The target was the ribosomal silencing factor RsfS from Alphaproteobacteria, a protein that keeps the two ribosomal subunits from joining. The binding site spanned several strands, a neighbouring helical stretch and nearby loops, and mixed hydrophobic side chains with charged ones.

Target sequence: MIVDNIRSIIITISSLISDVSAVERIILTSLDNDKAEHISLINLQGKTDFADAMIIADGRSSRHVASMADKIADQLKQEGIPILGVEGTETCDWVLIDVGDIVVHLFKPGIRDIYQLDKMWSRMVPDVEIMHV

Starting binder, a 68-residue minibinder: SEEVREEFREALAEFVRENREELEKMTFVQVFLKFYYFLVEYAMENGDPIEEVIDFLEEALEEARERL

Co-folded model of the target and the binder:
């Protein structure tokens, strides 16, 4: 409702300001449509060899994580965008989707706090920019 | 600590031996994240803070970059 409108506006503004790629927009829009929680975008472009961006989000349950991963994969396939790898689908505690320039991390509730990916990337990449969508 | 880092190195080496075929099919970022996942689990079981895992992998990454 109102929260959904605000997040949609943030995604649109981020596209205009930060030059968000089409692939990033597809993934972020899919997560927003699925009511993902705590969406973070980490801009790595020009700062590391790992990827250009990391997208991190929480689901409400392992089933929600699985559903979000499936829908992202379906959207990328419809757009002809290859997926280089998917890891963690057996438990859906932490699902990794490697899209080449973009790596997506999906977490079951509470699991994101255990692995602290934001902290890890802040240490590994100087001057990393993190946007909370 | 150096003792914790040696334990991480030994545990990671065993993990690599046990999962060689799977790891050989992965991209660098996938392998790096698999190592992070494994070491965080290992550190939790041994009561080590996550900062030790991050320190260990940061040093390993810096050493690899210096050779290239």
């Amino acid at each position: 409702m109102i929260v959904d409108n605000i997040r949609s506006i943030i995604i649109t503004i981020s596209s205009l300001i930060s030059d968000v790629s089409a692939v990033e927009r597809i993934i972020l829009t899919s997560l927003d449509n699925d009511k993902a929680e705590h969406i973070s975008l980490i801009n790595l472009q020009g700062k590391t060899d790992f990827a250009d961006a990391m997208i991190i989000a929480d689901g409400r349950s392992s089933r929600h994580v699985a559903s979000m991963a499936d829908k992202i994969a379906d959207q990328l396939k419809q757009e002809g965008i290859p997926i280089l790898g998917v890891e963690g689908t057996e438990t859906c505690d932490w699902v990794l989707i490697d899209v080449g320039d973009i790596v997506v991390h999906l977490f079951k509730p509470g699991i994101r706090d255990i692995y602290q990916l934001d902290k890890m990337w802040s240490r590994m990449v100087p001057d990393v920019e993190i946007m909370h969508v | 600590s150096e003792e914790v880092r040696e334990e991480f190195r030994e545990a990671l080496a065993e993990f690599v031996r046990e999962n060689r075929e799977e790891l050989e099919k992965m991209t660098f970022v996938q392998v790096f994240l698999k190592f992070y996942y494994f070491l965080v689990e290992y550190a939790m079981e041994n009561g080590d803070p996550i900062e030790e895992v991050i320190d260990f992998l940061e040093e390993a990454l810096e050493e690899a970059r210096e050779r290239l």

The binder's second helix lay across target residues F50, L96, W94 and Y115, while its third ran alongside target K119, M120, R123 and M124. All structures and effects described here came from computed predictions of the interface, not from measurements. Each variant was built on the parent sequence, meaning the best design up to that point, and compared with it. Edited positions always belong to the binder.

The first variant combined T to S at position 27 with Y to E at position 37, and scored far below the parent sequence. Binder T27 had hydrogen-bonded to target D98 from a loop, and Y37 had rested against target W94 and Y115. The variant had no reliable predicted placement, so its new contacts could not be read.

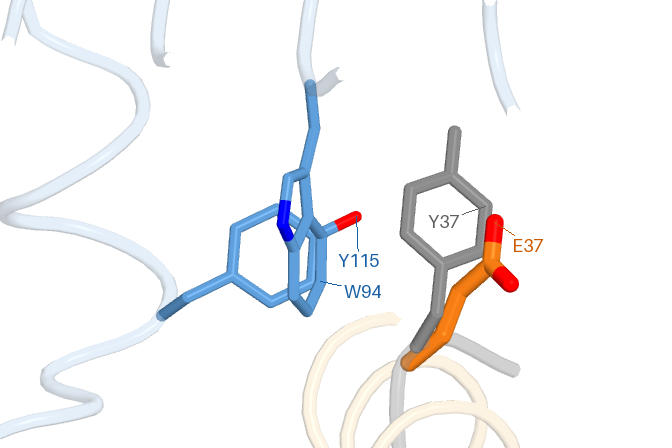
Y to E at position 37 beside target W94 and Y115, with the old side chain gray, the new one orange and target residues blue. Here and below, any dashes link polar atoms that lie close in one sampled model; some don't hold up in repeat predictions, and the text doesn't count them.

Y to E at position 37 was then paired with R to E at position 65. This also scored far below the parent sequence and gave no trustworthy pose. Binder R65 had only grazed target T48. The shared edit at 37 was an obvious suspect, but it had not been tested alone, and here two new negative charges arrived together.

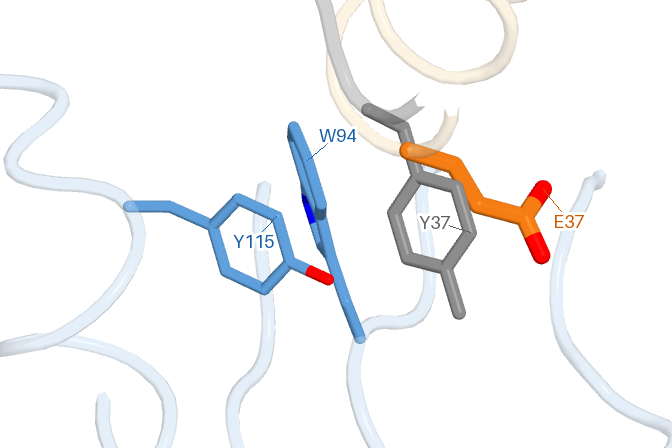
Y to E at position 37 near target W94 and Y115, overlaid on the earlier design's pose.

With F to Y at position 32 and E to S at position 41, the design fell far below the parent sequence. Binder F32 had sat against target F50 and M120, and E41 had hydrogen-bonded to target Y115. No dependable arrangement emerged. Tyrosine may have put a hydroxyl into greasy surroundings, or serine may have been too short to keep the bond.

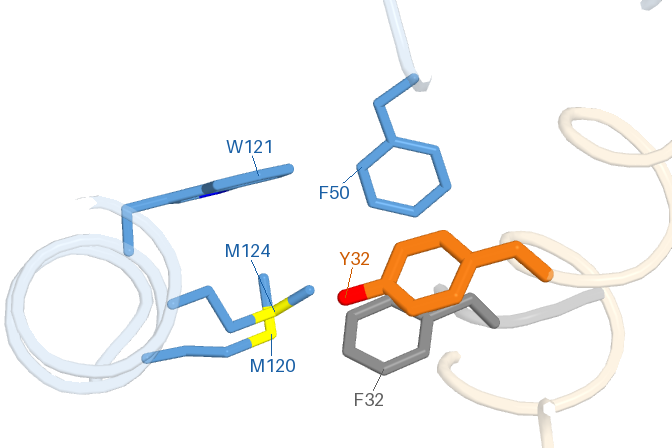
F to Y at position 32 among target F50, M120, W121 and M124.

The next variant carried V to E at position 29, I to R at position 54 and L to R at position 57. It scored far below the parent sequence, with its placement unresolved. Binder V29 had touched target F50 and V103, I54 had lain along target K119, M120 and R123, and L57 had brushed target M124. Charging three hydrophobic positions was probably costly, particularly with arginine approaching an already positive helix.

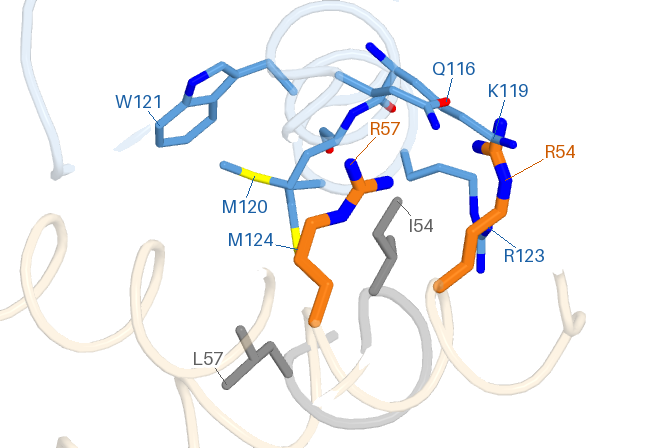
I to R at position 54 and L to R at position 57 near target K119, M120, R123 and M124, overlaid on the earlier design's pose.

E to D at position 22, together with F to W at position 32, scored below the parent sequence. Binder E22, in the first helix, had been near the similarly charged target E87, and aspartate kept that charge. Tryptophan may have been too bulky for the space by target F50 and M120, though the pose was too uncertain to show it.

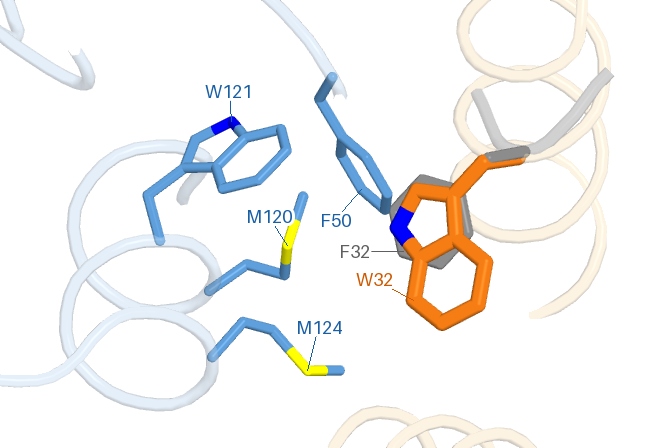
F to W at position 32 among target F50, M120, W121 and M124.

Three edits followed: Y to F at position 42, E to Q at position 58 and R to A at position 67. The variant scored above the parent sequence and replaced it. Positions 42 and 67 had no consistent target contact before or after. Binder E58 had formed a salt bridge with target R123, whereas Q58 hydrogen-bonded to both that residue's side chain and its backbone, still leaning on target M124. Unlike a carboxylate, an amide can donate a hydrogen bond as well as accept one. That may have helped, although the other edits could have contributed.

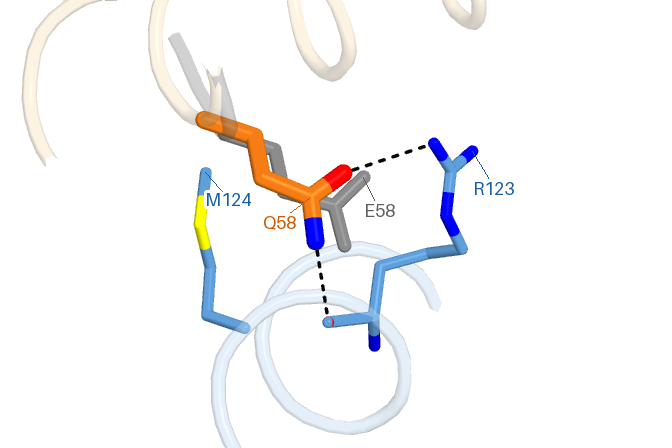
E to Q at position 58 beside target R123 and M124.

Y to E at position 37 with I to L at position 54 landed far below the new parent sequence. In that parent, binder Y37 had contacted target W94, F107 and Y115 and hydrogen-bonded to target H105, while I54 had lain against target K119, M120 and R123. The variant could not be placed with confidence, leaving the role of each edit unclear.

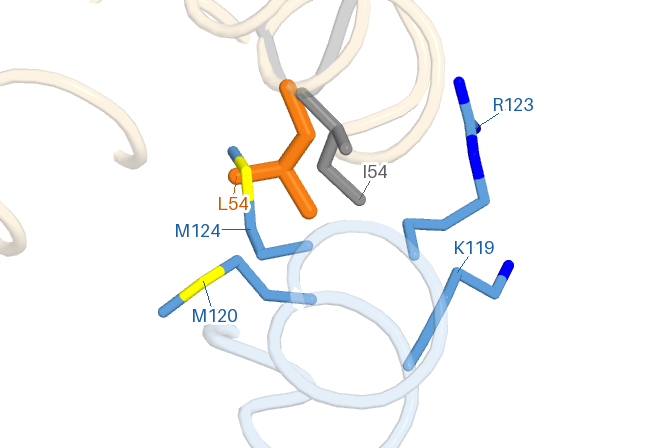
I to L at position 54 near target K119, M120, R123 and M124, overlaid on the earlier design's pose.

Changing Y to V at position 36 and I to N at position 50 gave a variant that scored far below the parent sequence. Binder Y36 had nestled among target Y115, L117 and M120 and hydrogen-bonded to the backbone of Y115. Binder I50 had covered target Y115 and Q116. There was no reliable new pose, but valine lacks tyrosine's reach and hydroxyl, and asparagine offers little hydrophobic surface, so either loss could have mattered.

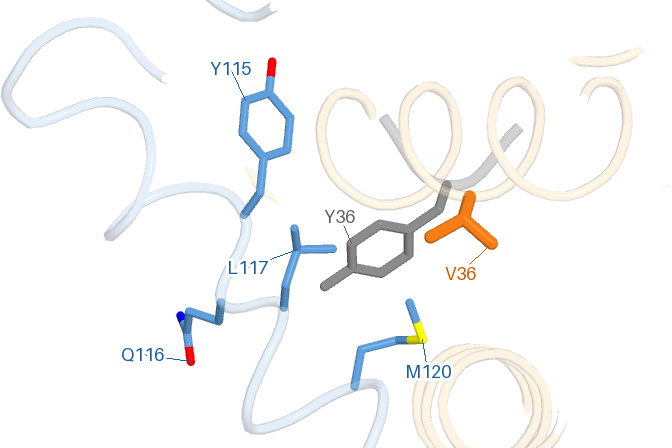
Y to V at position 36 near target Y115, Q116, L117 and M120, overlaid on the earlier design's pose.

I to L at position 50 and L to M at position 57 together scored above the parent sequence, and both were carried forward. Binder L50 kept the contact with target Q116 but gave up the one with target Y115. Binder M57, like the leucine before it, only skimmed target M124. These contacts did not explain the gain.

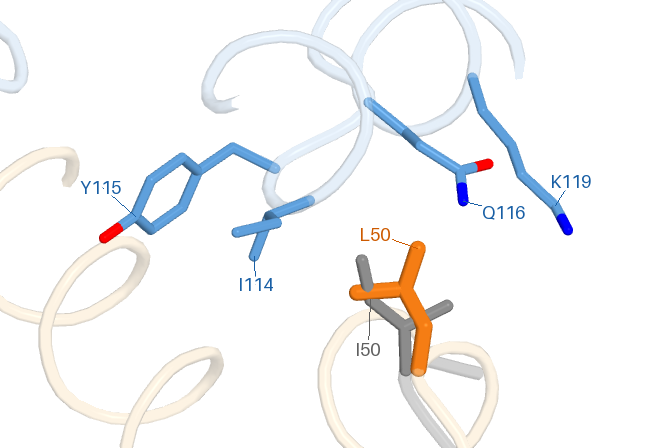
I to L at position 50 near target I114, Y115, Q116 and K119.

Next came F to Y at position 28, L to F at position 33 and L to Y at position 50, which scored far below the parent sequence. Binder F33 retained leucine's contacts with target L96 and H105 and added target F50, M54, L117 and M120. Binder Y50 still met target Q116, but Y28 lost the phenylalanine's hold on target F50. Despite some new contacts elsewhere, binder Q30 let go of target D98, and binder K34 stopped packing against target E87. The larger side chains may have shifted the helix, so touching more residues at one position did not mean a better overall fit.

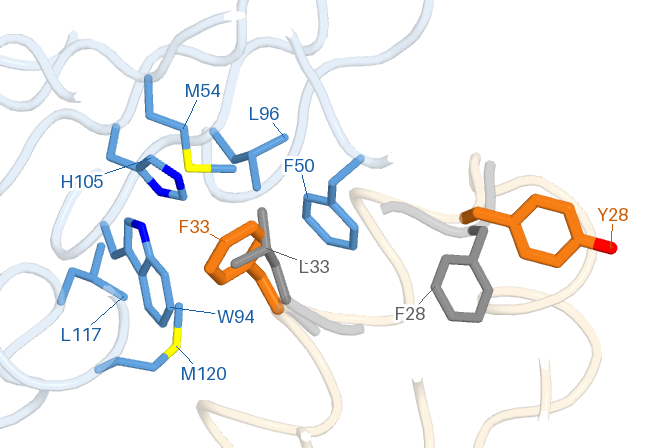
L to F at position 33 and F to Y at position 28, with target residues including F50, M54, L96 and H105.

A variant with V to T at position 29 and L to F at position 50 came in far below the parent sequence, without a credible pose. Threonine is about the size of valine, but would bring a hydroxyl to the nonpolar target F50 and V103. Phenylalanine would demand more room beside target Q116 than leucine had. Either could have been responsible.

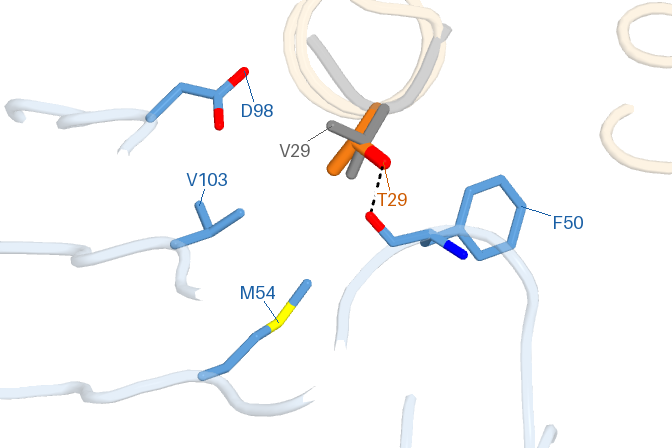
V to T at position 29 near target F50, M54, D98 and V103.

K to H at position 34 plus V to L at position 40 scored far below the parent sequence. Binder K34 had made a salt bridge with target E87, which a shorter, mostly neutral histidine would struggle to keep. Binder V40 had fitted against target I114 and Y115, where leucine might have been crowded. The uncertain placement left both explanations open.

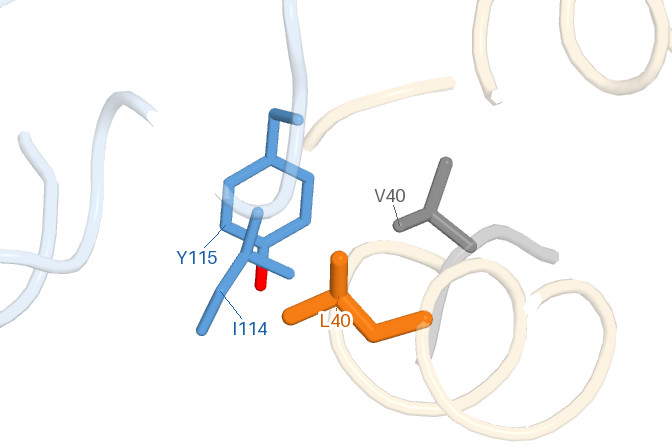
V to L at position 40 near target I114 and Y115, overlaid on the earlier design's pose.

Q to V at position 30 was then combined with Y to E at position 37. This scored above the parent sequence and became the new one. Binder V30 stayed against target D98, giving up glutamine's hydrogen bonds to that residue and to the backbone of target L84. Binder E37 still lay against target W94 and Y115, but lost tyrosine's contact with target F107 and its bond to target H105. The contacts offered no clear reason for the improvement. They did show that tyrosine was dispensable here: the same glutamate had appeared in three poorly scoring variants, so its effect apparently depended on the accompanying sequence.

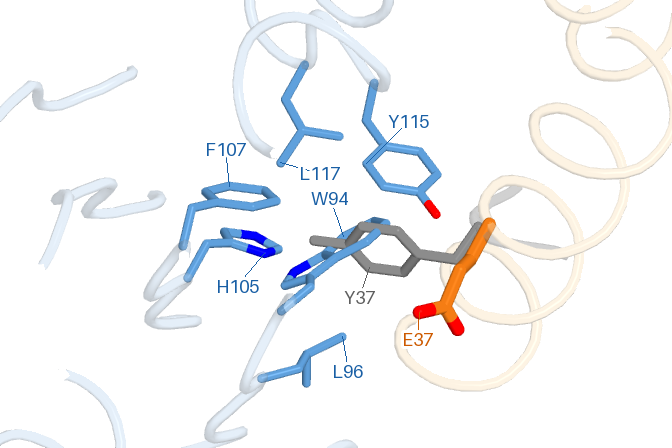
Y to E at position 37, with target residues including W94, H105, F107 and Y115.

L to F at position 61 and A to M at position 64 scored about level with the parent sequence and were not kept. Binder L61 had touched target F50, and the phenylalanine reached target W121 and M124 as well. Position 64 made no lasting contact in either form. There seemed to be room for a ring at 61, but no evident reward.

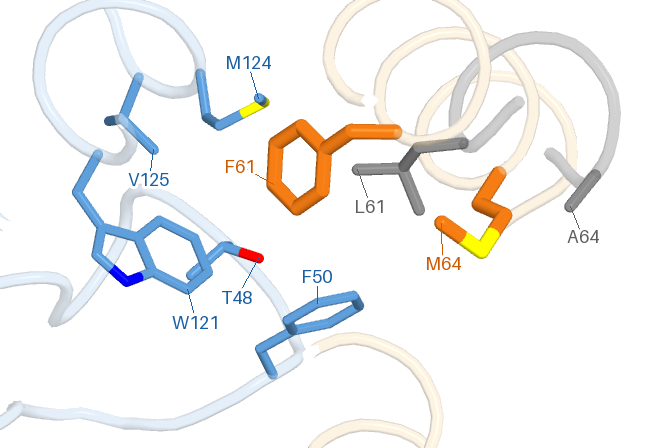
L to F at position 61 and A to M at position 64, with target residues including F50, W121 and M124.

Pairing I to L at position 54 with L to F at position 61 again scored roughly the same as the parent sequence, which stayed in place. Binder F61 made the same added contacts, while L54 kept target K119 and M120 but lost target R123. Binder Q58 gained a hydrogen bond to target R123, and binder V29 and F32 slipped off target V103 and F50, respectively. The gains and losses may have cancelled.

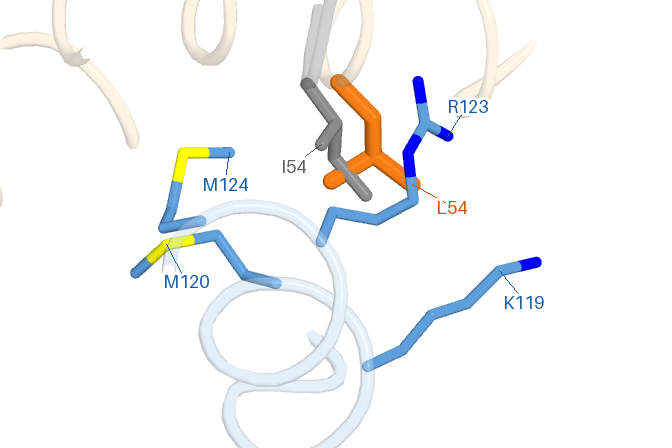
I to L at position 54 beside target K119, M120, R123 and M124.

M to N at position 26 with T to Y at position 27 dropped the design far below the parent sequence. In the loop before the second helix, binder M26 had rested on target E87 and T27 had hydrogen-bonded to target D98. No reliable pose remained. Tyrosine's hydroxyl sits much farther out than threonine's, so it probably could not make the same bond, and asparagine offered less packing surface than methionine.

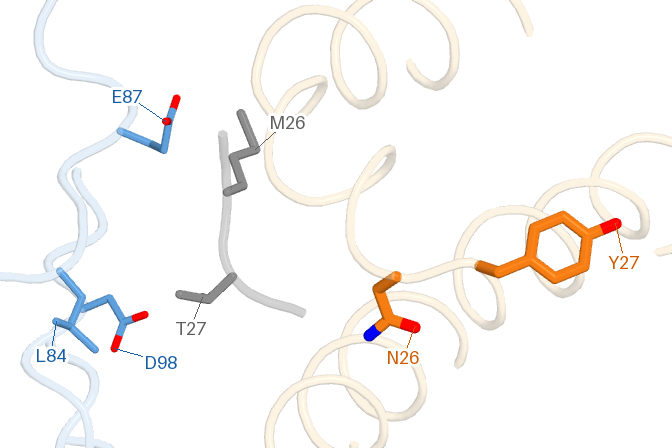
T to Y at position 27 and M to N at position 26 near target L84, E87 and D98, overlaid on the earlier design's pose.

V to F at position 40 and E to Y at position 51 scored far below the parent sequence. Binder F40 still met target I114 and Y115, but binder M44 and E41 lost their respective packing on those residues, and binder V30 left target D98. This suggested that the ring had propped the helix away. Binder Y51 also forfeited glutamate's salt bridge with target K119 and found no stable replacement.

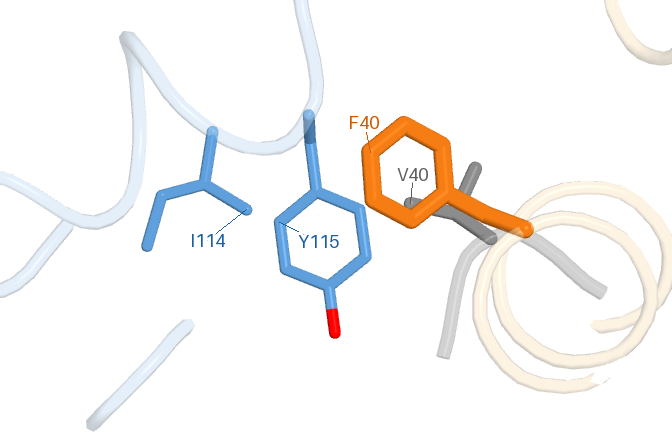
V to F at position 40 beside target I114 and Y115.

With E to M at position 37 and Q to E at position 58, the variant scored below the parent sequence. Binder M37 touched target W94 and Y115 just as glutamate had. Binder E58 restored the salt bridge with target R123, but lost the bond to its backbone and the contact with target M124. This agreed with the earlier hint that glutamine suited position 58, although neither comparison isolated it.

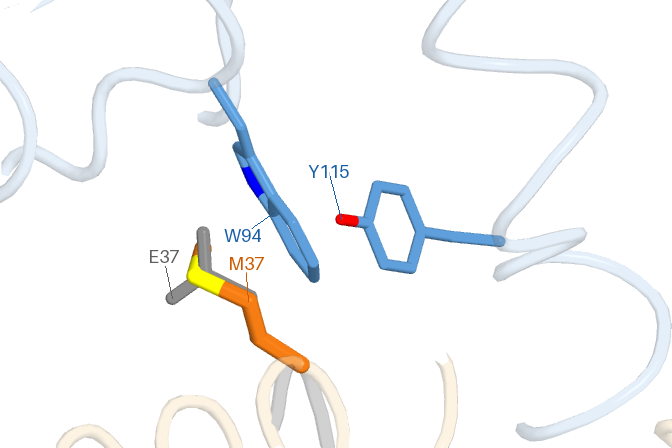
E to M at position 37 beside target W94 and Y115.

F to Y at position 32, L to R at position 50 and Q to L at position 58 together scored far below the parent sequence, leaving no dependable pose. Binder F32 had been lodged against target F50, M120 and M124, an unpromising place for a hydroxyl. Arginine would bring positive charge near target Q116 and the neighbouring K119, and leucine could not reproduce binder Q58's bond to the backbone of target R123. Any of these might have contributed.

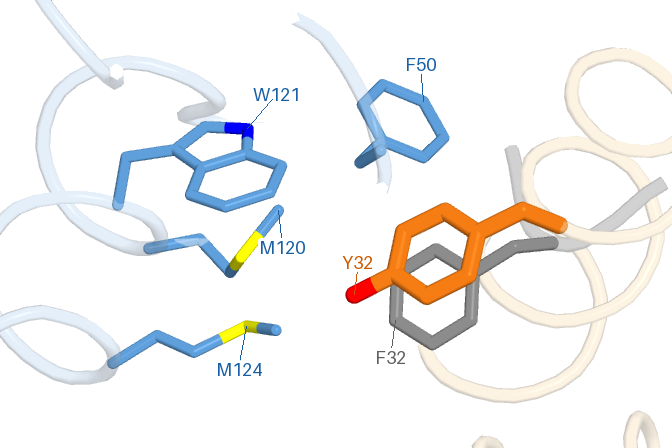
F to Y at position 32 among target F50, M120, W121 and M124.

The best design overall was the one that introduced V30 and E37, and it also carried the earlier F42, L50, M57, Q58 and A67. It scored far above the starting binder, and its interface was predicted with confidence.

Final sequence: SEEVREEFREALAEFVRENREELEKMTFVVVFLKFYEFLVEFAMENGDPLEEVIDFMQEALEEAREAL

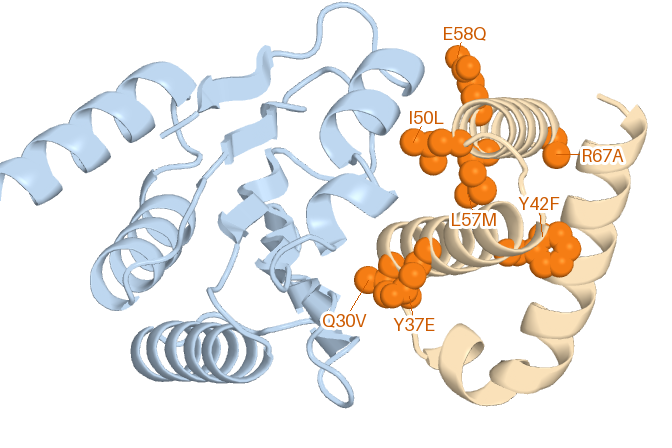
The whole final complex, with the target pale blue, the binder pale orange and side chains that differ from the start shown as orange spheres.

Because edits always came in groups, the lessons for individual positions remained inferences. The predictions favored a nonpolar centre, with binder F28, V29, F32 and L61 around target F50, and binder L33 against target L96 and H105. Around target I114 and Y115, they favored binder Y36 for its ring and backbone hydrogen bond, a small V40, a hydrogen-bonding E41 and a hydrophobic M44. Medium aliphatic side chains suited binder positions 50 and 54, along target Q116, K119 and M120.

At the edges, the favored design matched target D98 with the hydroxyl of binder T27, and target E87 with binder M26 and K34. It met the positive target K119 and R123 with acidic binder E51 and D55, while the amide of binder Q58 reached the backbone of R123. Binder position 37 accepted glutamate in a design that also had valine at 30, and position 61 tolerated a ring without benefit.

The predictions argued against hydroxyls or charges at binder positions 28, 29 and 32, extra bulk at 32, 33 and 40, aromatic or strongly polar residues at 50, and arginine facing the target's positive helix. Overall, they favored side chains that fitted closely without displacing their neighbours over those that simply touched more of the target.